Designing a minibinder against a thioesterase domain

The target is a thioesterase domain-containing protein from Alphaproteobacteria, and the sequence used here may be one domain of it.

Target sequence: MSGVFDISQIQNIIDVGIPHCADIGVKVEEISEAGVVMSLPYDDRFVGNPVSGVLHGGIITTLIDSASGMCIYVKMQKYIPIATLDLRIDYLKSAVPGRDVFAKATCYRLSKQIAFVRAIAYHDDPEDPIANSVSTFMLKSTASKPLNEASKKMVDKK

Starting binder, 82 residues: HYHLVKEMLFGLPIGMLGIIEVYAYRGKDGKLKFVYRITLEPSEPFEEFKDLSPEEREEIAREVMEERAKQAIEELEERARQ

Structure prediction before any mutation:
Amino acid sequence: MSGVFDISQIQNIIDVGIPHCADIGVKVEEISEAGVVMSLPYDDRFVGNPVSGVLHGGIITTLIDSASGMCIYVKMQKYIPIATLDLRIDYLKSAVPGRDVFAKATCYRLSKQIAFVRAIAYHDDPEDPIANSVSTFMLKSTASKPLNEASKKMVDKK
Amino acid sequence: HYHLVKEMLFGLPIGMLGIIEVYAYRGKDGKLKFVYRITLEPSEPFEEFKDLSPEEREEIAREVMEERAKQAIEELEERARQ
Repeated sequence: MSGVFDISQIQNIIDVGIPHCADIGVKVEEISEAGVVMSLPYDDRFVGNPVSGVLHGGIITTLIDSASGMCIYVKMQKYIPIATLDLRIDYLKSAVPGRDVFAKATCYRLSKQIAFVRAIAYHDDPEDPIANSVSTFMLKSTASKPLNEASKKMVDKK
Repeated sequence: HYHLVKEMLFGLPIGMLGIIEVYAYRGKDGKLKFVYRITLEPSEPFEEFKDLSPEEREEIAREVMEERAKQAIEELEERARQ
């Protein structure tokens, strides 16, 4: 992939297009054909329990949703409006207090109207994730695609 | 002949409720095979999706649900090989 987008370009998309993610300090760590890796630095602002240091559950969800959206832009090599249709997260274990969280997201299938994404959250080993996720996003500029184009997408699934 | 082996329920924010049913059967070649059925019903869409037509909502929902059904079948086929 020639990489029309690099890390700084994706970071700018987050900073301008998703102010909430910019406010919490989400960073782009890696971009490849396999997808994106993003990080959330640990911050006391995100603690749900100030005694234990345990992060608020919604912050990891936000990181995963952001990485999942960004990997679609990288896959398409262009920016268009997208909207989350379905986001499922299976939390496998608690995040360790005081540690940064990473998310790796891959757009594994892209149709004319829909992007399909897998993601994980982890601290240091993607083979030992905190959470797994599958999600779907609508590609809003393609919402009115002809029915025959949508039908062909199904037949071509691997 | 057909046996229900998995049922999945979905509430999509575009204004569709969906049920996926996966059935198992034994083909003529003796191999375990799977088929699916999708049932969709209209529901109240989230505000950001209210401008979609009923036809667009059904089309999108069916594509999402069919991908999920195929993933479920792939998982079942993998388990059957183990």

The site lies mostly on the target's beta strands. It includes the stretch from Ala83 to Arg88, the hydrophobic Ile114, Phe116, Val134 and Met138, and polar residues such as Tyr108, Arg109 and, in a loop, Ser111. The binder faces it with its first strand, its loops and a helix.

All structures and binding changes here are computed by a model, and none is measured. Each round mutates the best binder so far, called the incumbent, and is compared with it. Mutations are always in the binder, and the residues they touch belong to the target.

Round 1. F49I+E67V+R68M changes a loop and the helix. Phe49 packs on the target's Ala83, Leu85 and Met138, Glu67 forms a salt bridge with Arg109 and rests on Phe116, and Arg68 only grazes the site. Predicted binding is weaker, so the starting design stays. The model cannot place the variant reliably. Losing the aromatic ring or the charge pair could be responsible.

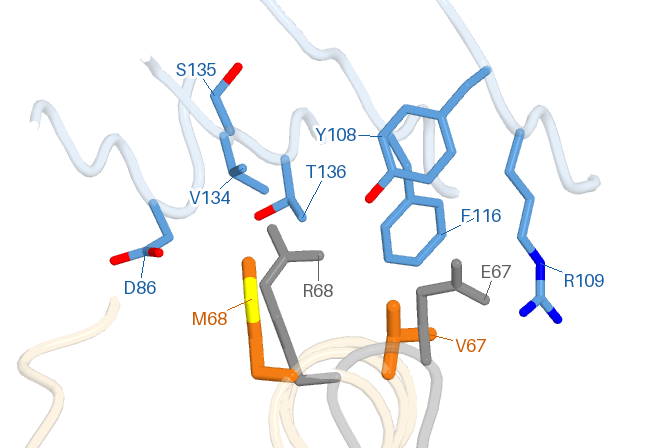
R68M and E67V, with old side chains in gray, new ones in orange and target residues, including Asp86, Arg109 and Phe116, in blue. Only one of the repeated predictions is pictured each time, with dashes for its possible hydrogen bonds; the text goes by what most predictions agree on, which may be fewer bonds.

Round 2. E59K+E63L+V64Y+K70D alters the helix alone. Glu63 hydrogen-bonds to the target's Ser111, and both it and Val64 pack on Ile114. Glu59 brushes Gln113, while Lys70 has no steady partner. The set is expected to hurt and is dropped. No trustworthy pose emerges, but leucine cannot make the glutamate's hydrogen bond, and tyrosine may be too large for position 64.

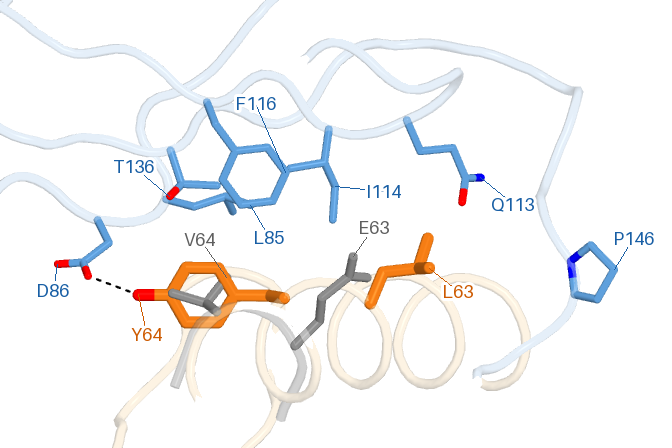
E63L and V64Y near the target's Ile114, Phe116 and Thr136.

Round 3. I60Y replaces a helix residue that packs on the target's Ile114. The modelled interaction gets weaker, and Ile60 stays. The variant's placement is uncertain, but this mutation acts alone, so we can infer that a compact aliphatic side chain suits the spot better than a long ring with a hydroxyl.

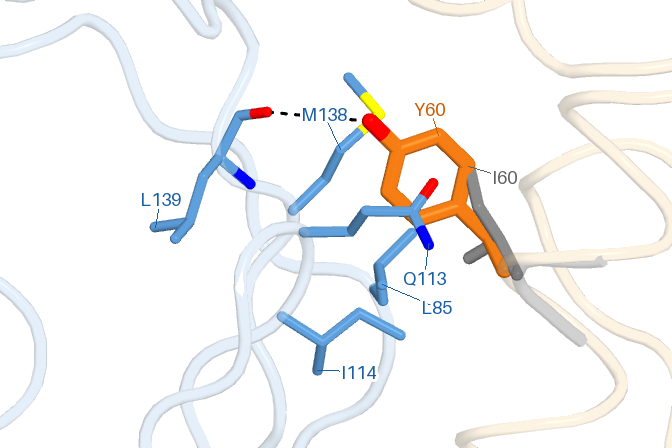
I60Y beside the target's Leu85, Ile114 and Met138.

Round 4. In P13T+E59R+E63K+E74F, the loop residue Pro13 starts on the target's Leu85 and Glu63 on Ser111 and Ile114. Glu59 skims Gln113, and Glu74 makes no lasting contact. The combination is predicted to destabilize the complex and is discarded. There is no dependable pose to inspect, though new positive charges near the target's Arg109 could be repelled.

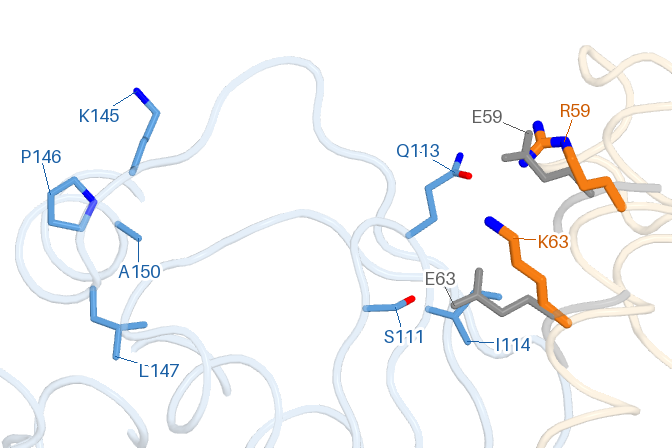
E63K and E59R with the target's Ser111, Gln113 and Ile114.

Round 5. Q71I replaces a helix glutamine that hydrogen-bonds to the target's Tyr108. Predicted binding is much stronger, and this variant becomes the incumbent. Ile71 packs on Val134, and the pose shifts. The binder's Glu74 gains a salt bridge with Arg118, its Arg68 settles against Arg88, and its Phe10 moves from Arg88 to Asp86, while Phe49 leaves Leu85. Covering a hydrophobic valine is probably worth more here than an exposed hydrogen bond, for which water competes.

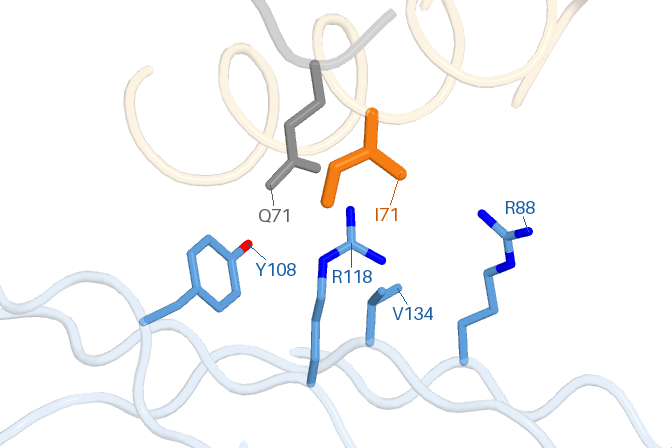
Q71I among the target's Arg88, Tyr108, Arg118 and Val134.

Round 6. L9F+G11D+R68T changes two first-strand residues that lack steady contacts, together with Arg68. That arginine now pairs with the target's Asp86 and packs on Val134 and the like-charged Arg88. The modelled interaction gets stronger, and all three mutations carry forward. In a shifted pose, the backbone of Phe9 hydrogen-bonds to Arg88 and the binder's Phe10 packs on it again, although Glu75 loses its salt bridge there. Thr68 hardly reaches Arg88, and Asp11 has no steady partner. Relief of repulsion between the arginines is a plausible reason, but no mutation is tested alone.

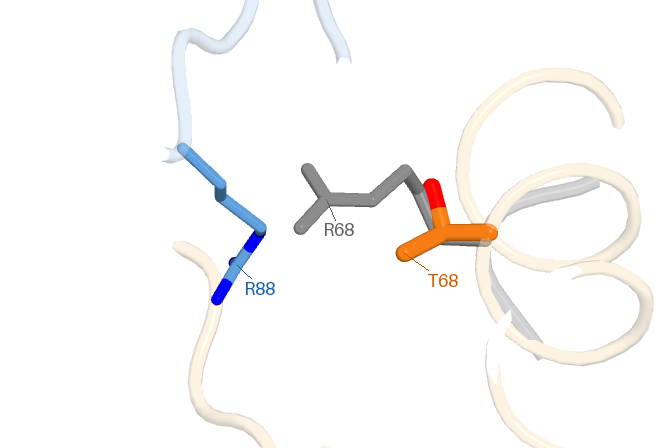
R68T beside the target's Arg88, with the old binder laid onto the new pose.

Round 7. L12F+Y36F+V64S spans two strands and the helix. Leu12 lightly touches the target's Leu85 and Asp86, Tyr36 has no steady contact, and Val64 packs on Ile114 and Thr136. This set is expected to hurt badly, so the incumbent stands. Ser64 hydrogen-bonds to Thr136, but Phe12 finds no partner and the binder shifts. Phe36 makes a backbone hydrogen bond with Tyr91, and the binder's Arg37 comes close to the like-charged Arg88. The first strand loses its hold on Asp86 and Arg88, which may explain the cost.

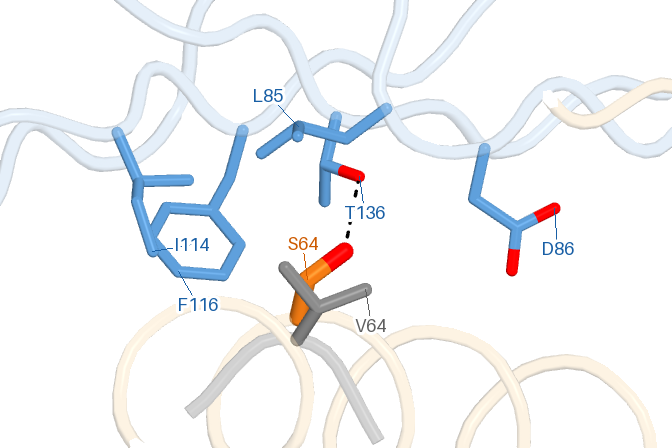
V64S with the target's Leu85, Ile114, Phe116 and Thr136.

Round 8. The mutations are F9A+E48L+E63D+E74L. Phe9 bonds through its backbone to the target's Arg88, Glu48 pairs with Lys140, and Glu74 just reaches Arg118. Glu63 now forms a salt bridge with Arg109, hydrogen-bonds to Ser111 and packs on Ile114 and Phe116. Predicted binding is far weaker, and nothing is kept. Ala9 retains the backbone bond and Leu74 still grazes Arg118, but Leu48 only packs on Lys140. Asp63 keeps just the salt bridge, and the binder's Val64 leaves Ile114. Aspartate seems too short to do everything glutamate does, though the lost charge pair at position 48 may also matter.

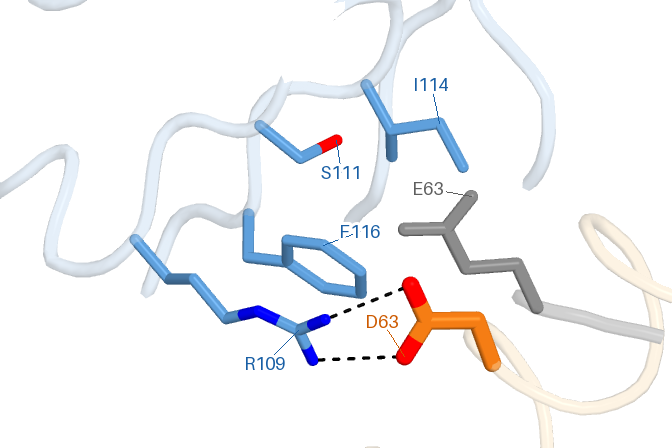
E63D facing the target's Arg109, Ser111, Ile114 and Phe116.

Round 9. E55N+E63F+E74Q removes three helix charges. Glu55 has no steady partner, Glu74 grazes the target's Arg118, and Glu63 engages Arg109, Ser111, Ile114 and Phe116. The modelled interaction gets much weaker, leaving the incumbent in place. No pose is credible enough to read. A phenyl ring could offer packing at position 63, but neither a salt bridge nor the bond to Ser111.

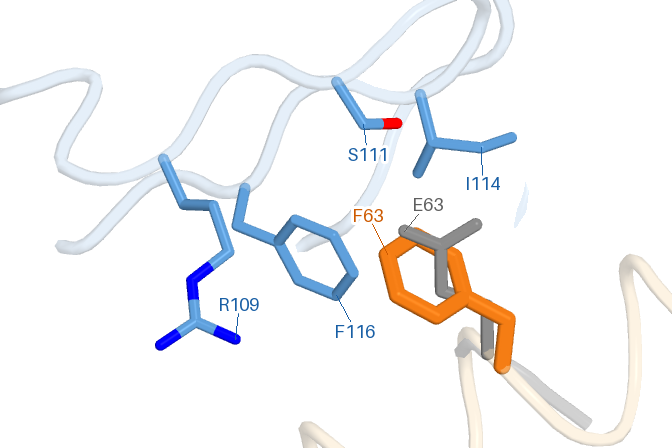
E63F with the target's Arg109, Ser111, Ile114 and Phe116.

Round 10. F9T+D51Y+I60Q+E67Y involves Phe9, bonded to the target's Arg88, and Asp51, which has no regular partner. Ile60 packs on Ile114 and Met138. Glu67 hydrogen-bonds to Tyr108, pairs with Arg109 and packs on Tyr108 and Phe116. These mutations are predicted to destabilize the complex severely and are rejected. The binding mode is unresolved, but a polar amide on a hydrophobic patch and a lost salt bridge are both likely liabilities.

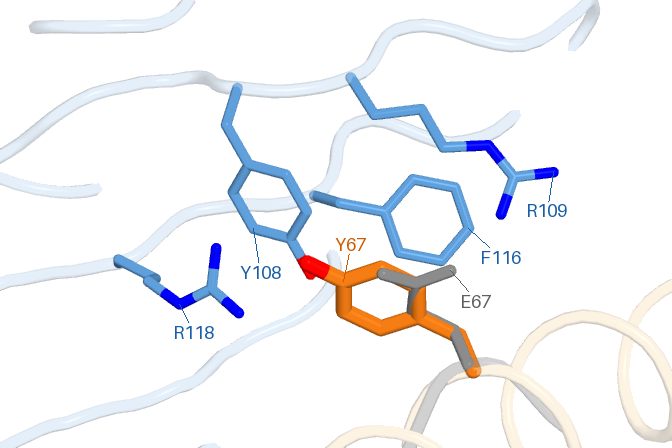
E67Y near the target's Tyr108, Arg109 and Phe116, with the variant laid onto the earlier design's pose.

Round 11. In M8Q+P13H+E63Q+E67K, Met8 starts against the target's Arg88 and Pro13 against Leu85, while both glutamates pair with Arg109. Predicted binding is much weaker, and the incumbent stays. The model settles on no convincing pose. Neutralizing one acid and reversing the other's charge leaves Arg109 without either partner, a likely contributor.

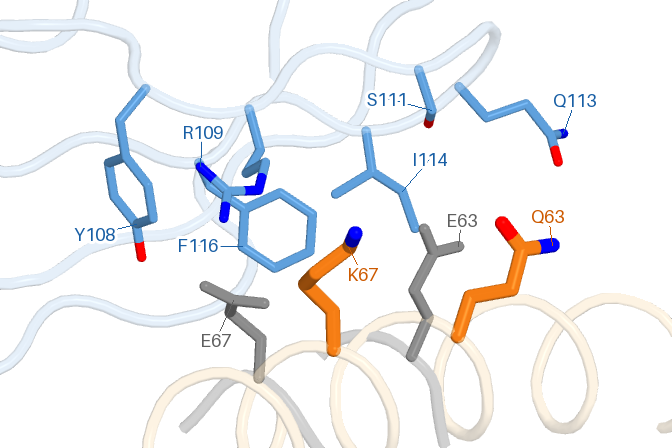
E63Q and E67K around the target's Tyr108, Arg109, Ser111 and Phe116.

Round 12. D51E+L52Q+E59L+E67A changes Leu52, which packs on the target's Met138, and Glu67, which engages Tyr108, Arg109 and Phe116. Asp51 and Glu59 have no steady contacts. The set is expected to hurt greatly and is not kept. Gln52 still lies on Met138, but Ala67 retains only Phe116. The binder's Glu48 trades its salt bridge with Lys140 for a backbone bond, Ile60 leaves Met138, and Val64 leaves Ile114. New packing on Leu85 and Asp86 apparently cannot compensate.

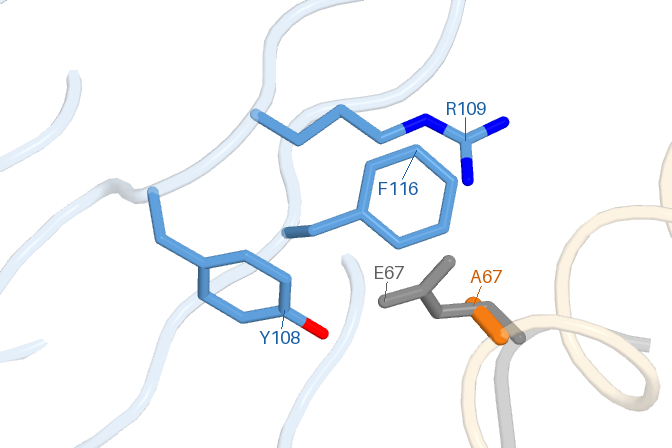
E67A opposite the target's Tyr108, Arg109 and Phe116.

Round 13. L12F+L17D+I20V+V64S joins two mutations from round 7 with two in the second strand, where neither Leu17 nor Ile20 has a steady contact. Leu12 grazes the target's Leu85 and Asp86, and Val64 packs on Ile114 and Thr136. The set is predicted to stabilize the complex and gives a new incumbent. Ser64 again hydrogen-bonds to Thr136. This time Phe12 packs on Leu85, as do the binder's Ile14 and Ile60, and better coverage of that leucine may explain the gain. The contrast with round 7 points to the accompanying mutations: Y36F may have hurt there, or Asp17 and Val20 may help indirectly, since neither makes a steady contact.

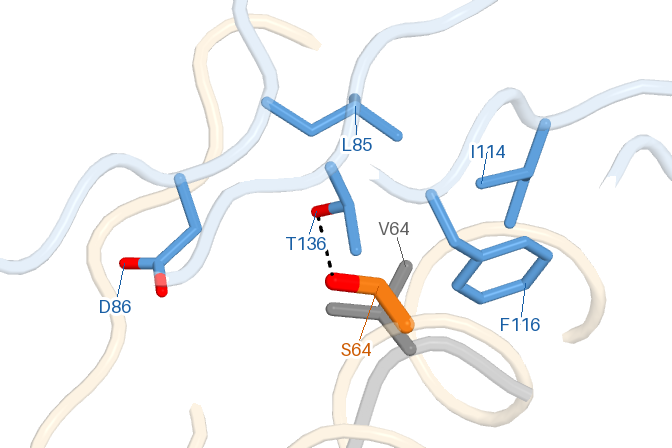
V64S among the target's Leu85, Asp86, Ile114 and Thr136.

Round 14. F12Y+L52Y+E63K replaces Phe12 on the target's Leu85, Leu52 on Met138, and Glu63 with its bonds to Arg109 and Ser111. The modelled interaction gets far weaker, so the variant is set aside. Both tyrosines keep their predecessors' packing, whereas Lys63 touches only Ile114. That makes the charge reversal the leading suspect.

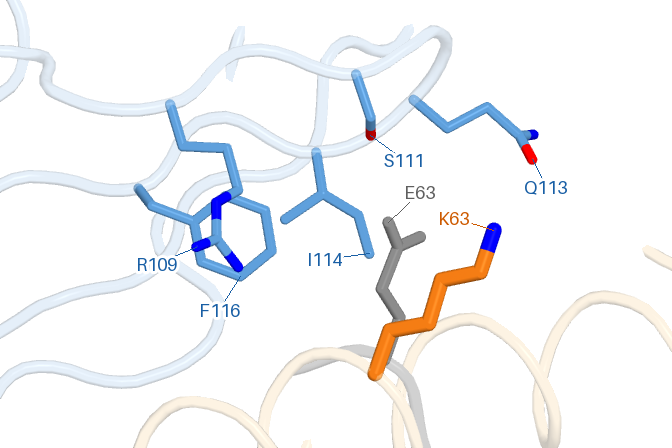
E63K beside the target's Arg109, Ser111, Ile114 and Phe116.

Round 15. D11H+E59L+E63L+E74R removes four acids. Asp11 has no steady partner and Glu59 skims the target's Gln113, but Glu63 pairs with Arg109 and Glu74 now pairs with Arg118. Predicted binding is much weaker, and the incumbent holds. The pose is uncertain, yet neither salt bridge can survive, and the new Arg74 could repel Arg118.

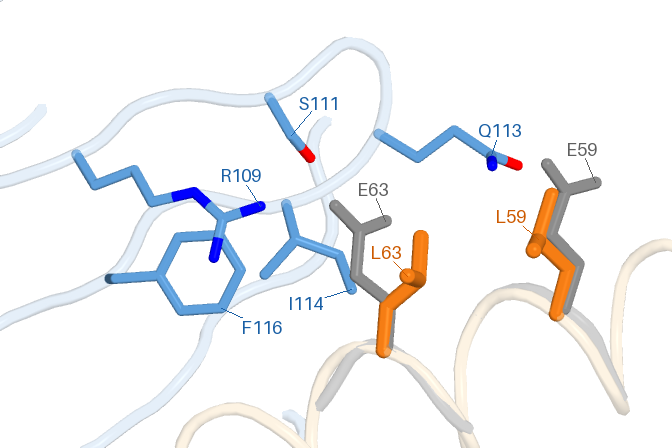
E63L and E59L near the target's Arg109, Ser111 and Gln113, with the variant laid onto the earlier design's pose.

Round 16. E63Y changes only the glutamate that bonds to the target's Arg109 and Ser111 and packs on Ile114 and Phe116. It is predicted to destabilize the complex substantially, so Glu63 stays. Tyr63 packs on Ser111, Ile114 and Phe116, but the salt bridge and hydrogen bond disappear, and the binder's Glu67 loses Tyr108. This isolated change suggests that packing cannot replace the carboxylate and that a bulky ring disturbs its neighbor.

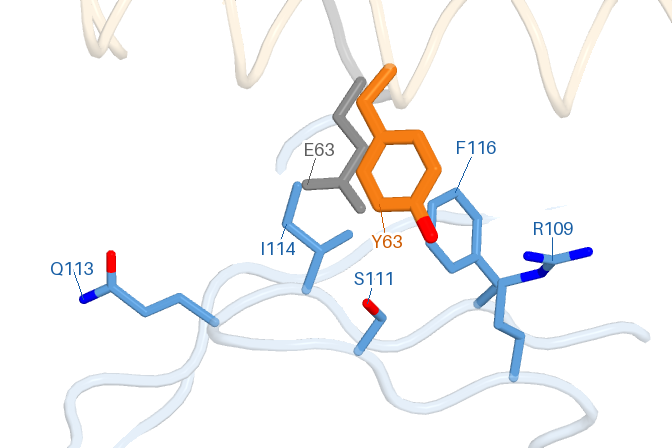
E63Y against the target's Arg109, Ser111, Ile114 and Phe116.

Round 17. F10M+E59K+E63A+S64E affects Phe10 on the target's Asp86 and Arg88, Glu59 at the edge of Gln113, Glu63 at Arg109 and Ser111, and Ser64 on Thr136. The combination is expected to hurt considerably and is dropped. The model offers no reliable placement. An acid at position 64 probably cannot stand in for one at 63, and it may crowd the space that serine occupies.

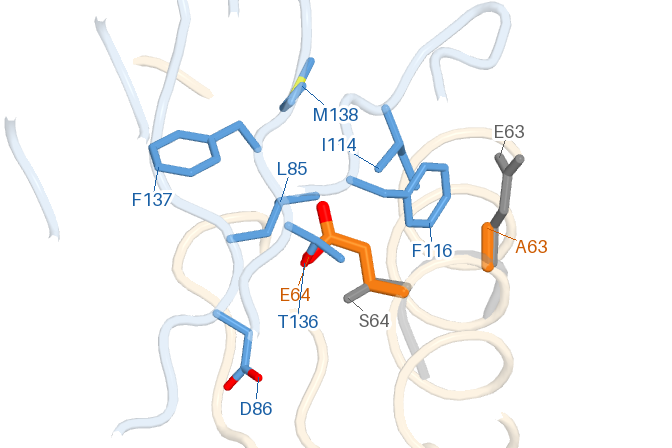
S64E and E63A near the target's Ile114, Phe116 and Thr136, with the variant laid onto the earlier design's pose.

Round 18. I19T changes a second-strand residue with no steady target contact. Predicted binding is essentially unchanged, and the incumbent keeps Ile19. Thr19 also makes no steady contact, which probably explains the indifference.

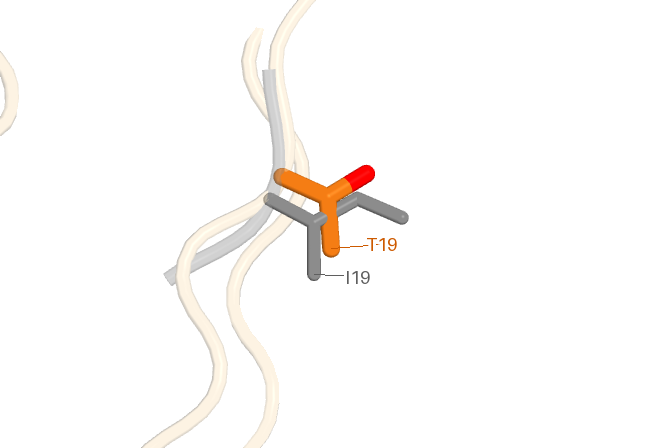
I19T, with no target residue close enough to be drawn.

The best design is the incumbent from round 13, carrying L9F+G11D+L12F+L17D+I20V+V64S+R68T+Q71I. Its predicted binding is far stronger than that of the starting design, and the model is confident in its interface.

Final binder: HYHLVKEMFFDFPIGMDGIVEVYAYRGKDGKLKFVYRITLEPSEPFEEFKDLSPEEREEIARESMEETAKIAIEELEERARQ

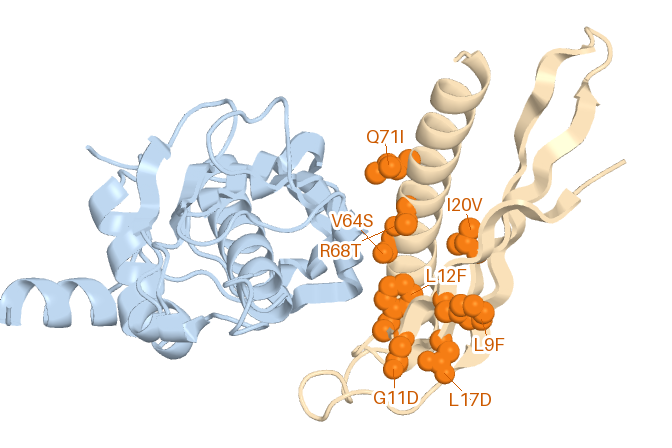
The whole final complex, with the target in pale blue, the binder in pale orange and side chains that differ from the start as orange spheres.

What does this target want? The predictions favor a helix that places acids against the target's arginines and aliphatic side chains against its hydrophobic residues. The binder's Glu63 and Glu67 share Arg109, hydrogen-bond to Ser111 and Tyr108 respectively, and both lie on Phe116. Every variant replacing either one fares worse, although only position 63 is tested alone. Isoleucine suits position 71, over the target's Val134, and position 60, over Leu85, Ile114 and Met138. Position 64 accommodates a small serine bonded to Thr136, with a benefit that depends on context.

Around this core, the favored design covers the target's Leu85 with Phe12, Pro13 and Ile14, and its Met138 with Phe49 and Leu52. It holds Arg88 through the backbone of residue 9 and the ring of Phe10, and it pairs Glu48 with Lys140 and Glu74 with Arg118. The predictions argue against tyrosine at binder positions 60 and 63 and, less directly, against shortening or neutralizing the central glutamates or placing positive charge next to the target's Arg88, Arg109 or Arg118.